Target, a DUF1818 family protein from Synechococcus sp. RSCCF101: MTSRSGRVIVEEGPGWRFSLDRTRETHALLLAGEDWAAEFTLQEGHDLARAAADLEREWSRCSANLMPEEELCLELERGELWVQLEGCRQQRTLRFVLTPAQPGRRGVEGAWHGAATRALMASLRLLRQGALTDAGGVDASPV

Starting minibinder, 65 residues: MSEDADVRLRIRIKRPDDDGNITYVYAYIYRNGSIRVYAVRVSDDGVEEVESVPARPVVRRILRR

The two are predicted to dock like this:
């Protein structure tokens, strides 16, 4: 018999959802956009979070010198993952394609737009920083 | 220049010109630290690579790595 933590972490809003359940055997992470949803392994989630952080850092570096009429598109490839951050200073779209090389693993792609991009990237930052490791309800303080 | 597998980061800047044309600046930052930058202009006549990359602040920031 396998015991499990009783806590699932869910963050969501218009156009995005982030769900983490560390008790799941393989695909602990669910990410969703407006018209898509997919399950990810925890490693895939961390890879996406690291890529997004790298793009955010470069965005911050470049955007200070970006005129209002200019648009910036940043993208990188890292193993089986392609990630793109594109837009203007106030409105950004985060896109990804995950193309597993192993037979039998299906690829997945998705995007977040506008405010959903900002919110989703904040959740990915928390994942990368280990801030979503709280124990289940057994150890939680009362309301 | 290096193969695509050696590219760490791809950058594109879209800049509308005063005359209604659009200039795109492309930059490729390679894992060994080298940088390739070029620009194209899009007009009613098509797409052409321009002789020199526009001296924009964001382009200078990219080149100063």
């Amino acid at each position: 018999m396998t015991s499990r933590s009783g806590r699932v972490i869910v963050e969501e809003g218009p156009g995005w959802r982030f769900s983490l359940d560390r008790t799941r055997e393989t695909h602990a992470l669910l990410l969703a956009g407006e018209d898509w949803a997919a399950e990810f392994t925890l490693q895939e989630g961390h890879d996406l979070a690291r890529a997004a952080a790298d793009l955010e850092r470069e965005w911050s570096r470049c955007s200070a010198n970006l005129m209002p009429e200019e648009e910036l598109c940043l993208e990188l490839e890292r193993g089986e993952l392609w990630v793109q951050l594109e837009g203007c200073r106030q409105q950004r779209t985060l896109r990804f394609v995950l193309t597993p090389a192993q037979p039998g693993r299906r690829g997945v792609e998705g995007a977040w737009h506008g405010a959903a991009t900002r919110a989703l990237m904040a959740s990915l930052r928390l994942l990368r920083q280990g801030a979503l490791t709280d124990a289940g309800g057994v150890d939680a303080s009362p309301v | 220049m290096s193969e695509d597998a050696d590219v760490r980061l791809r950058i594109r800047i879209k800049r509308p010109d005063d005359d209604g044309n659009i200039t795109y600046v492309y930059a490729y930052i390679y894992r060994n630290g080298s940088i390739r930058v070029y620009a194209v202009r899009v007009s009613d006549d098509g797409v052409e690579e321009v002789e020199s990359v526009p001296a924009r602040p964001v382009v200078r920031r990219i080149l100063r790595r």

The site combines a target strand spanning E71 to E77, a helix bearing E58, R61, C62 and N65, and the acidic loop between them. The binder's first strand pairs with the target strand, while its helix lies against the target helix. All structures and binding outcomes here are computed, not measured. Each candidate is compared with the template, the best design so far, and replacements always refer to the binder.

## Candidate 1

Binder L9 and I13 rest on target E58 and E70, while binder R56 and R65 form salt bridges with E70 and E58, respectively. Is L9E/I13R/R56Y/R65N predicted to hurt or help binding?

It hurts badly, and no reliable pose emerges. Removing two salt bridges and placing an acid beside target E58 could both contribute.

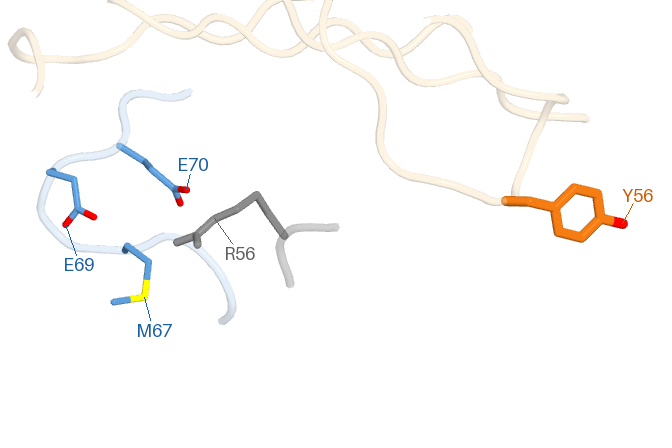
R56Y laid onto the template's pose near target M67, E69 and E70, with the old side chain gray, the new one orange and target residues blue. Dashes in these pictures mark polar contacts in a single prediction; the description keeps to bonds found in a majority of the models.

## Candidate 2

Binder R15 lies against target E70, P57 against N65, and I62 grazes target R61 and C62; A5 has no steady partner. Is the A5E/R15S/P57A/I62V variant predicted to bind more tightly?

Yes, more tightly, and it becomes the template. Binder S15 hydrogen-bonds to target E70 and V62 settles on C62, while E5 and A57 make no lasting contact. Binder R61 now reaches target N65, M67 and E70. Smaller side chains may let the helix seat better, though no replacement is tested alone.

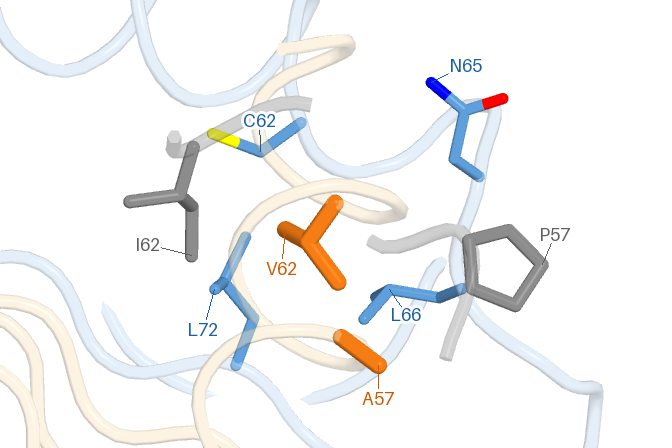
I62V and P57A, with the old binder laid onto the new pose, near target C62, N65, L66 and L72.

## Candidate 3

Binder L9 and I13 touch target E58 and E70, R61 bridges to E70, and D4 is free. Does D4S/L9D/I13V/R61E make a weaker binder in the prediction?

Yes, far weaker. The pose shifts, with binder D9 pairing with target R78, V13 moving onto L66, and E61 losing contact. Reversing a charge beside target E70 is a plausible cause.

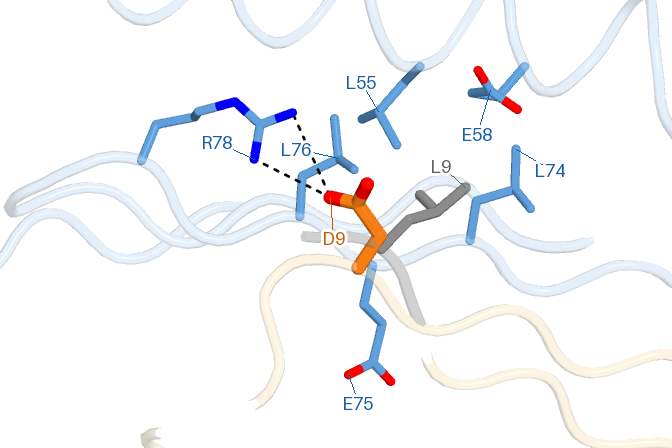
L9D among target L55, E58, L74, L76 and R78.

## Candidate 4

Binder R12 pairs with the backbone of target C73 and bridges to E86. Judge L9Y/R12T/I13V/R61K, which also alters the residues on target E58 and E70: does predicted binding drop?

Yes, steeply. Binder Y9 spreads across target L55, E58 and L76, and K61 keeps the E70 bridge. However, T12 retains only its backbone bond and binder R8 loses its bridge to E58, losses that may outweigh the added packing.

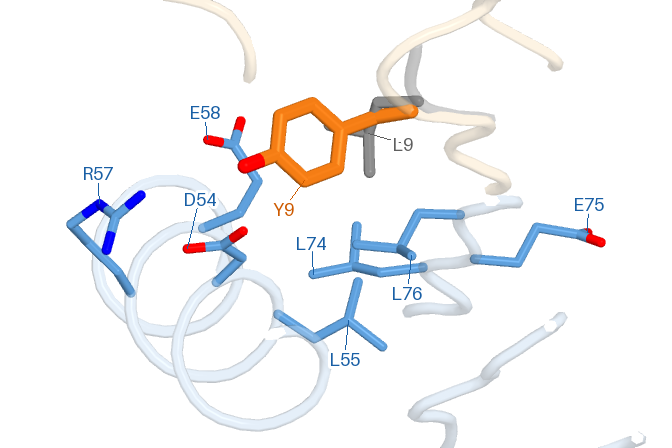
L9Y near target L55, E58, L74 and L76.

## Candidate 5

Binder I11 sits on target L74, K14 pairs with E71, R61 bridges to E70, and L63 brushes C62. Should I11V/K14R/R61F/L63F hurt or help, by prediction?

It hurts. Binder V11 and R14 preserve their contacts, but F61 trades its polar bonds for packing on target C62, which binder V62 leaves. An aromatic ring probably substitutes poorly for the charge pair.

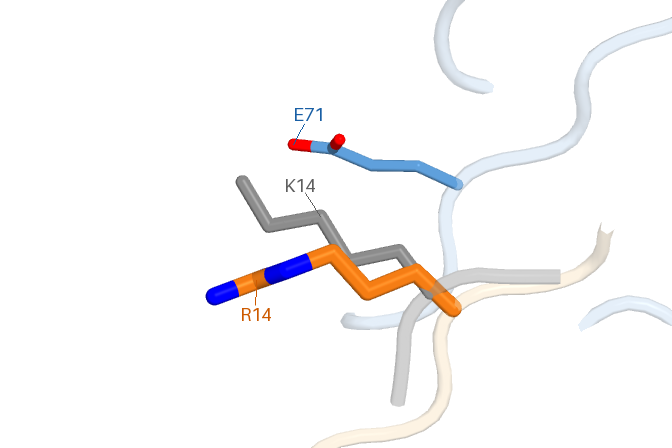
K14R beside target E71.

## Candidate 6

Binder I11 covers target L74, whereas E5, N21 and S52 have no steady partners. Is tighter binding expected from E5D/I11E/N21D/S52P?

No, much looser, with no dependable pose. A charge against leucine is likely costly, and proline may also disturb the binder's helix.

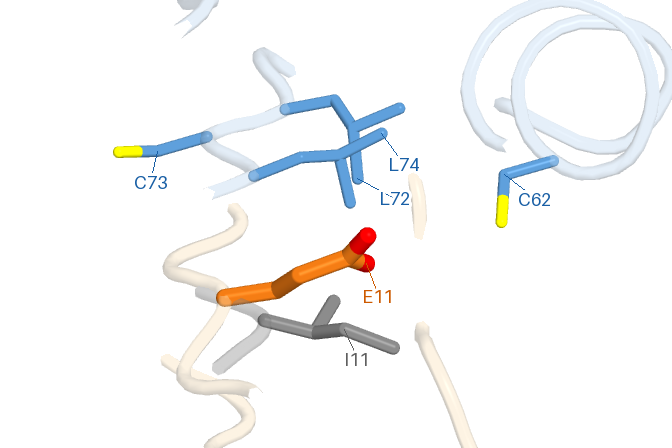
I11E laid onto the template's pose near target C62, L72 and L74.

## Candidate 7

Binder P16 rests on target E69, R31 skims E77, R61 bridges to E70, and V62 touches C62. Does P16M/R31Y/R61N/V62I weaken modelled binding?

Yes, it does. Binder I62 still meets target C62 and N61 bonds to N65, but M16 only grazes E69. The short, neutral asparagine cannot keep the E70 salt bridge, which may explain the decline.

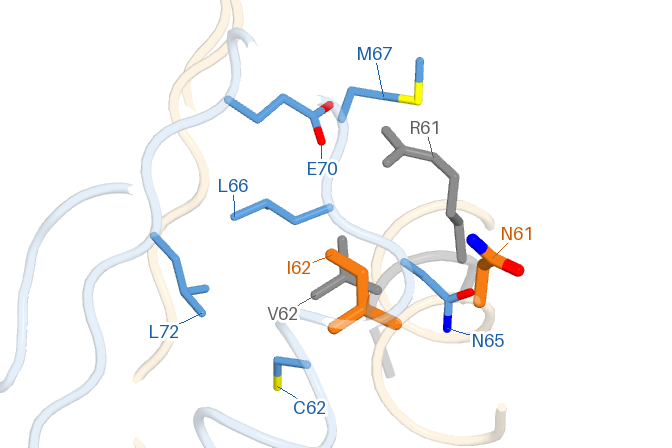
V62I and R61N near target C62, N65, M67 and E70.

## Candidate 8

Binder L9, K14, R61 and R64 contact target E58, E71, E70 and N65, respectively. With L9Y/K14R/R61V/R64E, does computed binding fall?

Yes, it falls. Binder Y9 again packs broadly, but V61 disengages, the pose shifts, and R8 loses target E58. Binder R60 picks up E70, apparently without making up the difference.

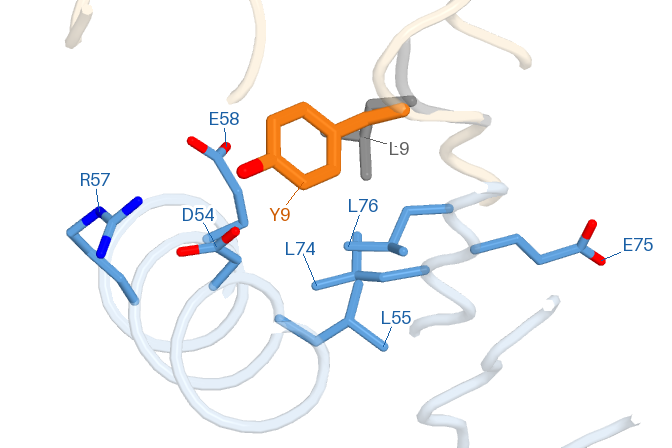
L9Y near target L55, E58, L74 and L76.

## Candidate 9

Binder I11 lies on target L74; S2, Y26 and N32 make no steady contact. Would S2I/I11M/Y26D/N32D hurt or help predicted binding?

It helps, and this candidate becomes the template. Binder M11 spans target L72 and L74, L9 also reaches L74, and V62 gains a backbone bond to N65, although R12 loses its E86 bridge. Flexible methionine plausibly fills the hydrophobic patch better, but the other three replacements could act indirectly, despite staying off the target.

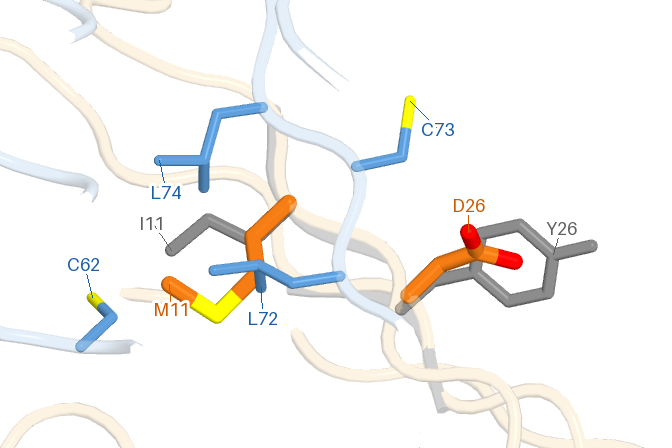
I11M and Y26D, shown with target C62, L72, C73 and L74.

## Candidate 10

Binder P16 touches target E69 and R31 brushes E77, while I2 and E51 are free. Does I2P/P16V/R31F/E51D bind more tightly in the model?

No, about as tightly, so the template stays. Binder V16 only grazes target E69, F31 makes no steady contact, and S15 loses its bond to E70. These peripheral contacts seem to matter little.

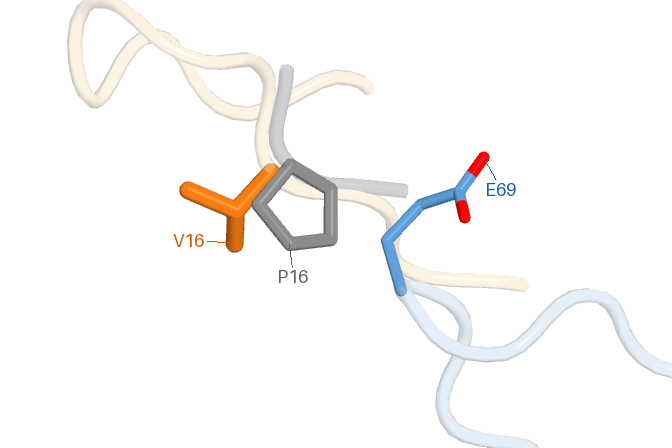
P16V beside target E69.

## Candidate 11

Binder L9 covers target E58 and L74, R12 and R64 make backbone bonds to C73 and N65, and R65 sits near target R61, a like charge. Is L9N/R12Y/R64D/R65Q predicted to be a weaker binder?

Yes, much weaker. Binder Y12 keeps the strand pairing, but N9 and D64 hardly touch the target. Lost hydrophobic cover and lost positive charge near an acidic site may both count.

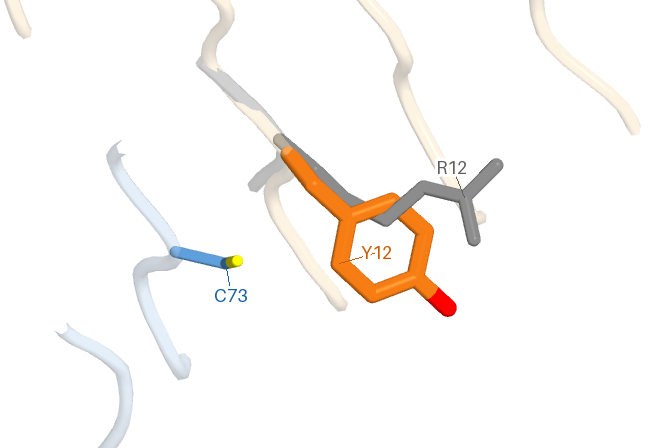
R12Y beside target C73.

## Candidate 12

Binder S15 hydrogen-bonds to target E70 and P16 meets E69; Y38 and D45 have no steady partners. Does expected binding drop with S15P/P16V/Y38E/D45E?

Yes, sharply, leaving no trustworthy pose. Since P16V was tolerated in candidate 10, suspicion falls on proline distorting the binder strand or Y38E unsettling the fold.

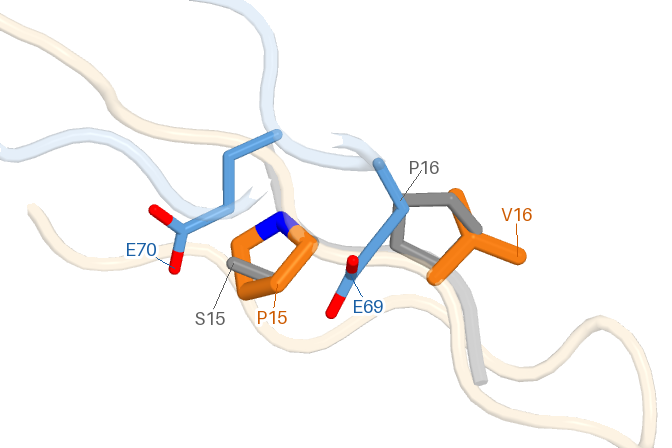
S15P and P16V laid onto the template's pose beside target E69 and E70.

## Candidate 13

Binder R12 pairs with target C73, R31 skims E77, R61 bridges to E70, and both R61 and R64 bond to N65. Does the prediction have R12Y/R31K/R61W/R64Y hurting or helping?

Hurting, by a wide margin. Binder W61 loses contact, Y64 moves to target E58, and the shifted pose breaks the bridges from binder R8 to E58 and R10 to E75. Bulky rings seem unable to replace the helix's polar anchors.

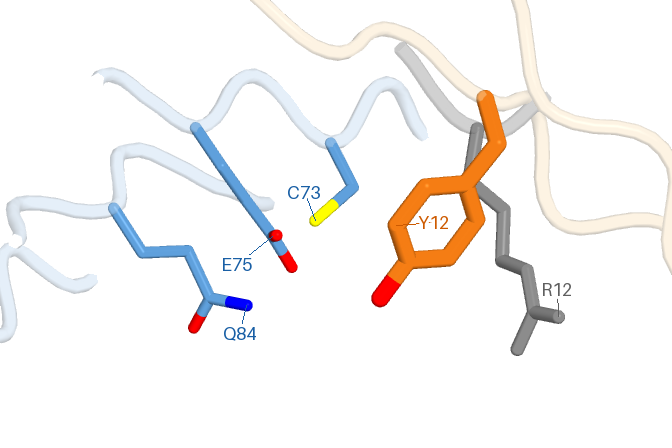
R12Y near target C73, E75 and Q84.

## Candidate 14

Binder R10 bridges to target E75, M11 spans L72 and L74, R61 holds E70, and V62 meets C62. Is R10Y/M11V/R61M/V62T computed to bind more tightly?

No, far less tightly. Binder Y10 keeps its backbone bond without the salt bridge, V11 reaches only target L74, and M61 and T62 let go. Charge pairing and packing probably suffer together.

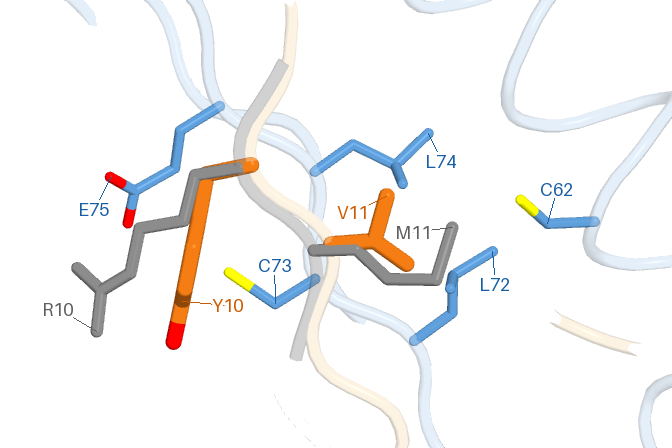
M11V and R10Y near target L72, L74 and E75.

## Candidate 15

Binder L9, I13, P16 and V62 lie against target L74, E70, E69 and C62, respectively. Does L9H/I13H/P16H/V62T weaken predicted binding?

Yes, greatly, and the pose becomes uncertain. Making four nonpolar contacts more polar likely undermines the packing.

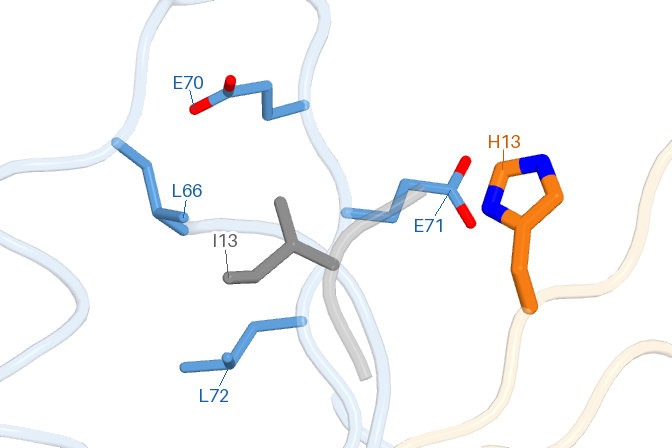
I13H laid onto the template's pose near target L66, E70 and L72.

## Candidate 16

Binder L9 covers target L74, R10 bridges to E75, R31 brushes E77, and R64 bonds to N65. Judge L9R/R10E/R31L/R64P: does modelled binding decline?

Yes, heavily, with no credible pose. Binder E10 would presumably repel target E75, while R9 would bring charge onto the leucine patch.

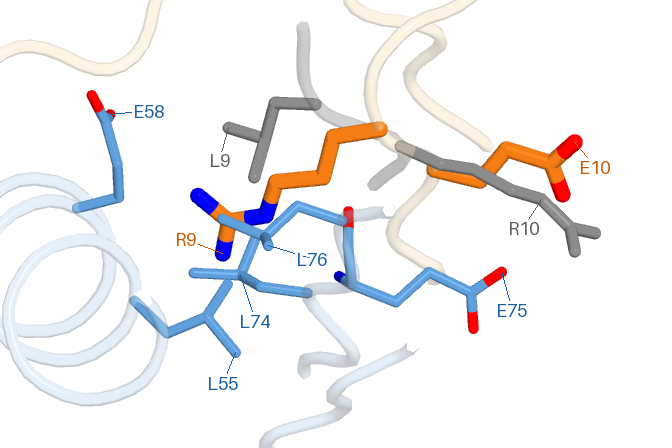
L9R and R10E laid onto the template's pose near target E58, L74 and E75.

## Candidate 17

Binder R10 and R61 bridge to target E75 and E70, M11 covers L72 and L74, and I13 rests on E70. Is R10L/M11E/I13Y/R61I expected to hurt or help?

It hurts severely, and no pose is reliable. Both bridging arginines are gone and an acid faces the leucines, any of which could be responsible.

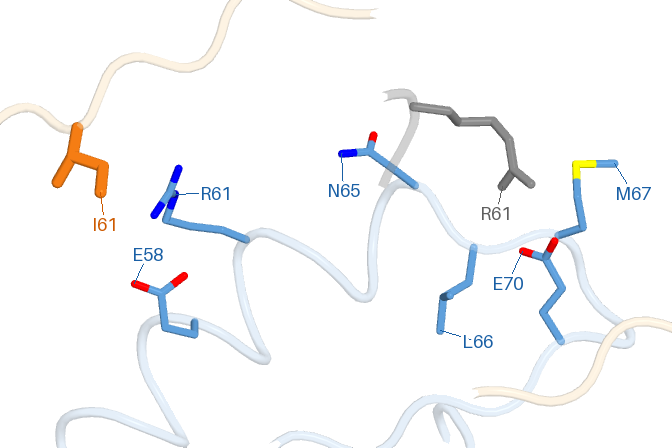
R61I laid onto the template's pose near target N65, M67 and E70.

## What the target wants

The best design is candidate 9, which also carries the replacements of candidate 2 and is predicted to bind better than the start: MIEDEDVRLRMRIKSPDDDGNITYVDAYIYRDGSIRVYAVRVSDDGVEEVESVPARAVVRRVLRR

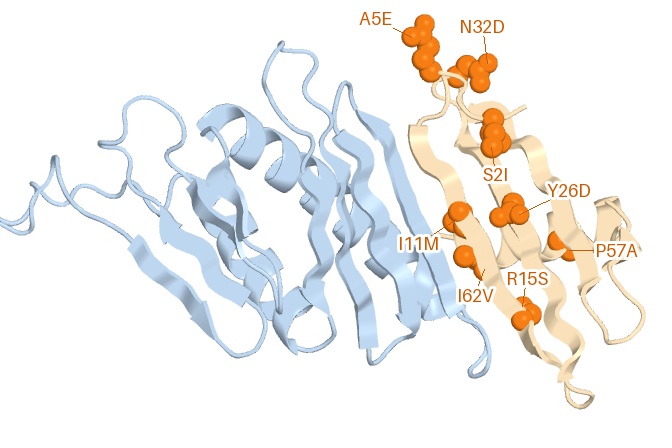
The final complex, with the target pale blue, the binder pale orange and side chains that differ from the start as orange spheres.

The predictions favor an intact binder strand whose positions 10, 12 and 14 pair with the backbone of target E75, C73 and E71. They favor nonpolar side chains in between: L9 and M11 over the target's L72/L74 patch, and I13 against E70. Binder R8 and R10 supply positive charge for target E58 and E75. On the binder helix, R61 bridges to target E70 and bonds to N65, while compact V62 fits against C62.

Binder positions 2, 16, 31 and 51 appear more tolerant. The predictions disfavor polar or charged residues at 9 and 11, proline at 15, and giving up the arginines at 10, 12, 61 or 64. Because replacements always came in groups, each of these preferences remains an inference.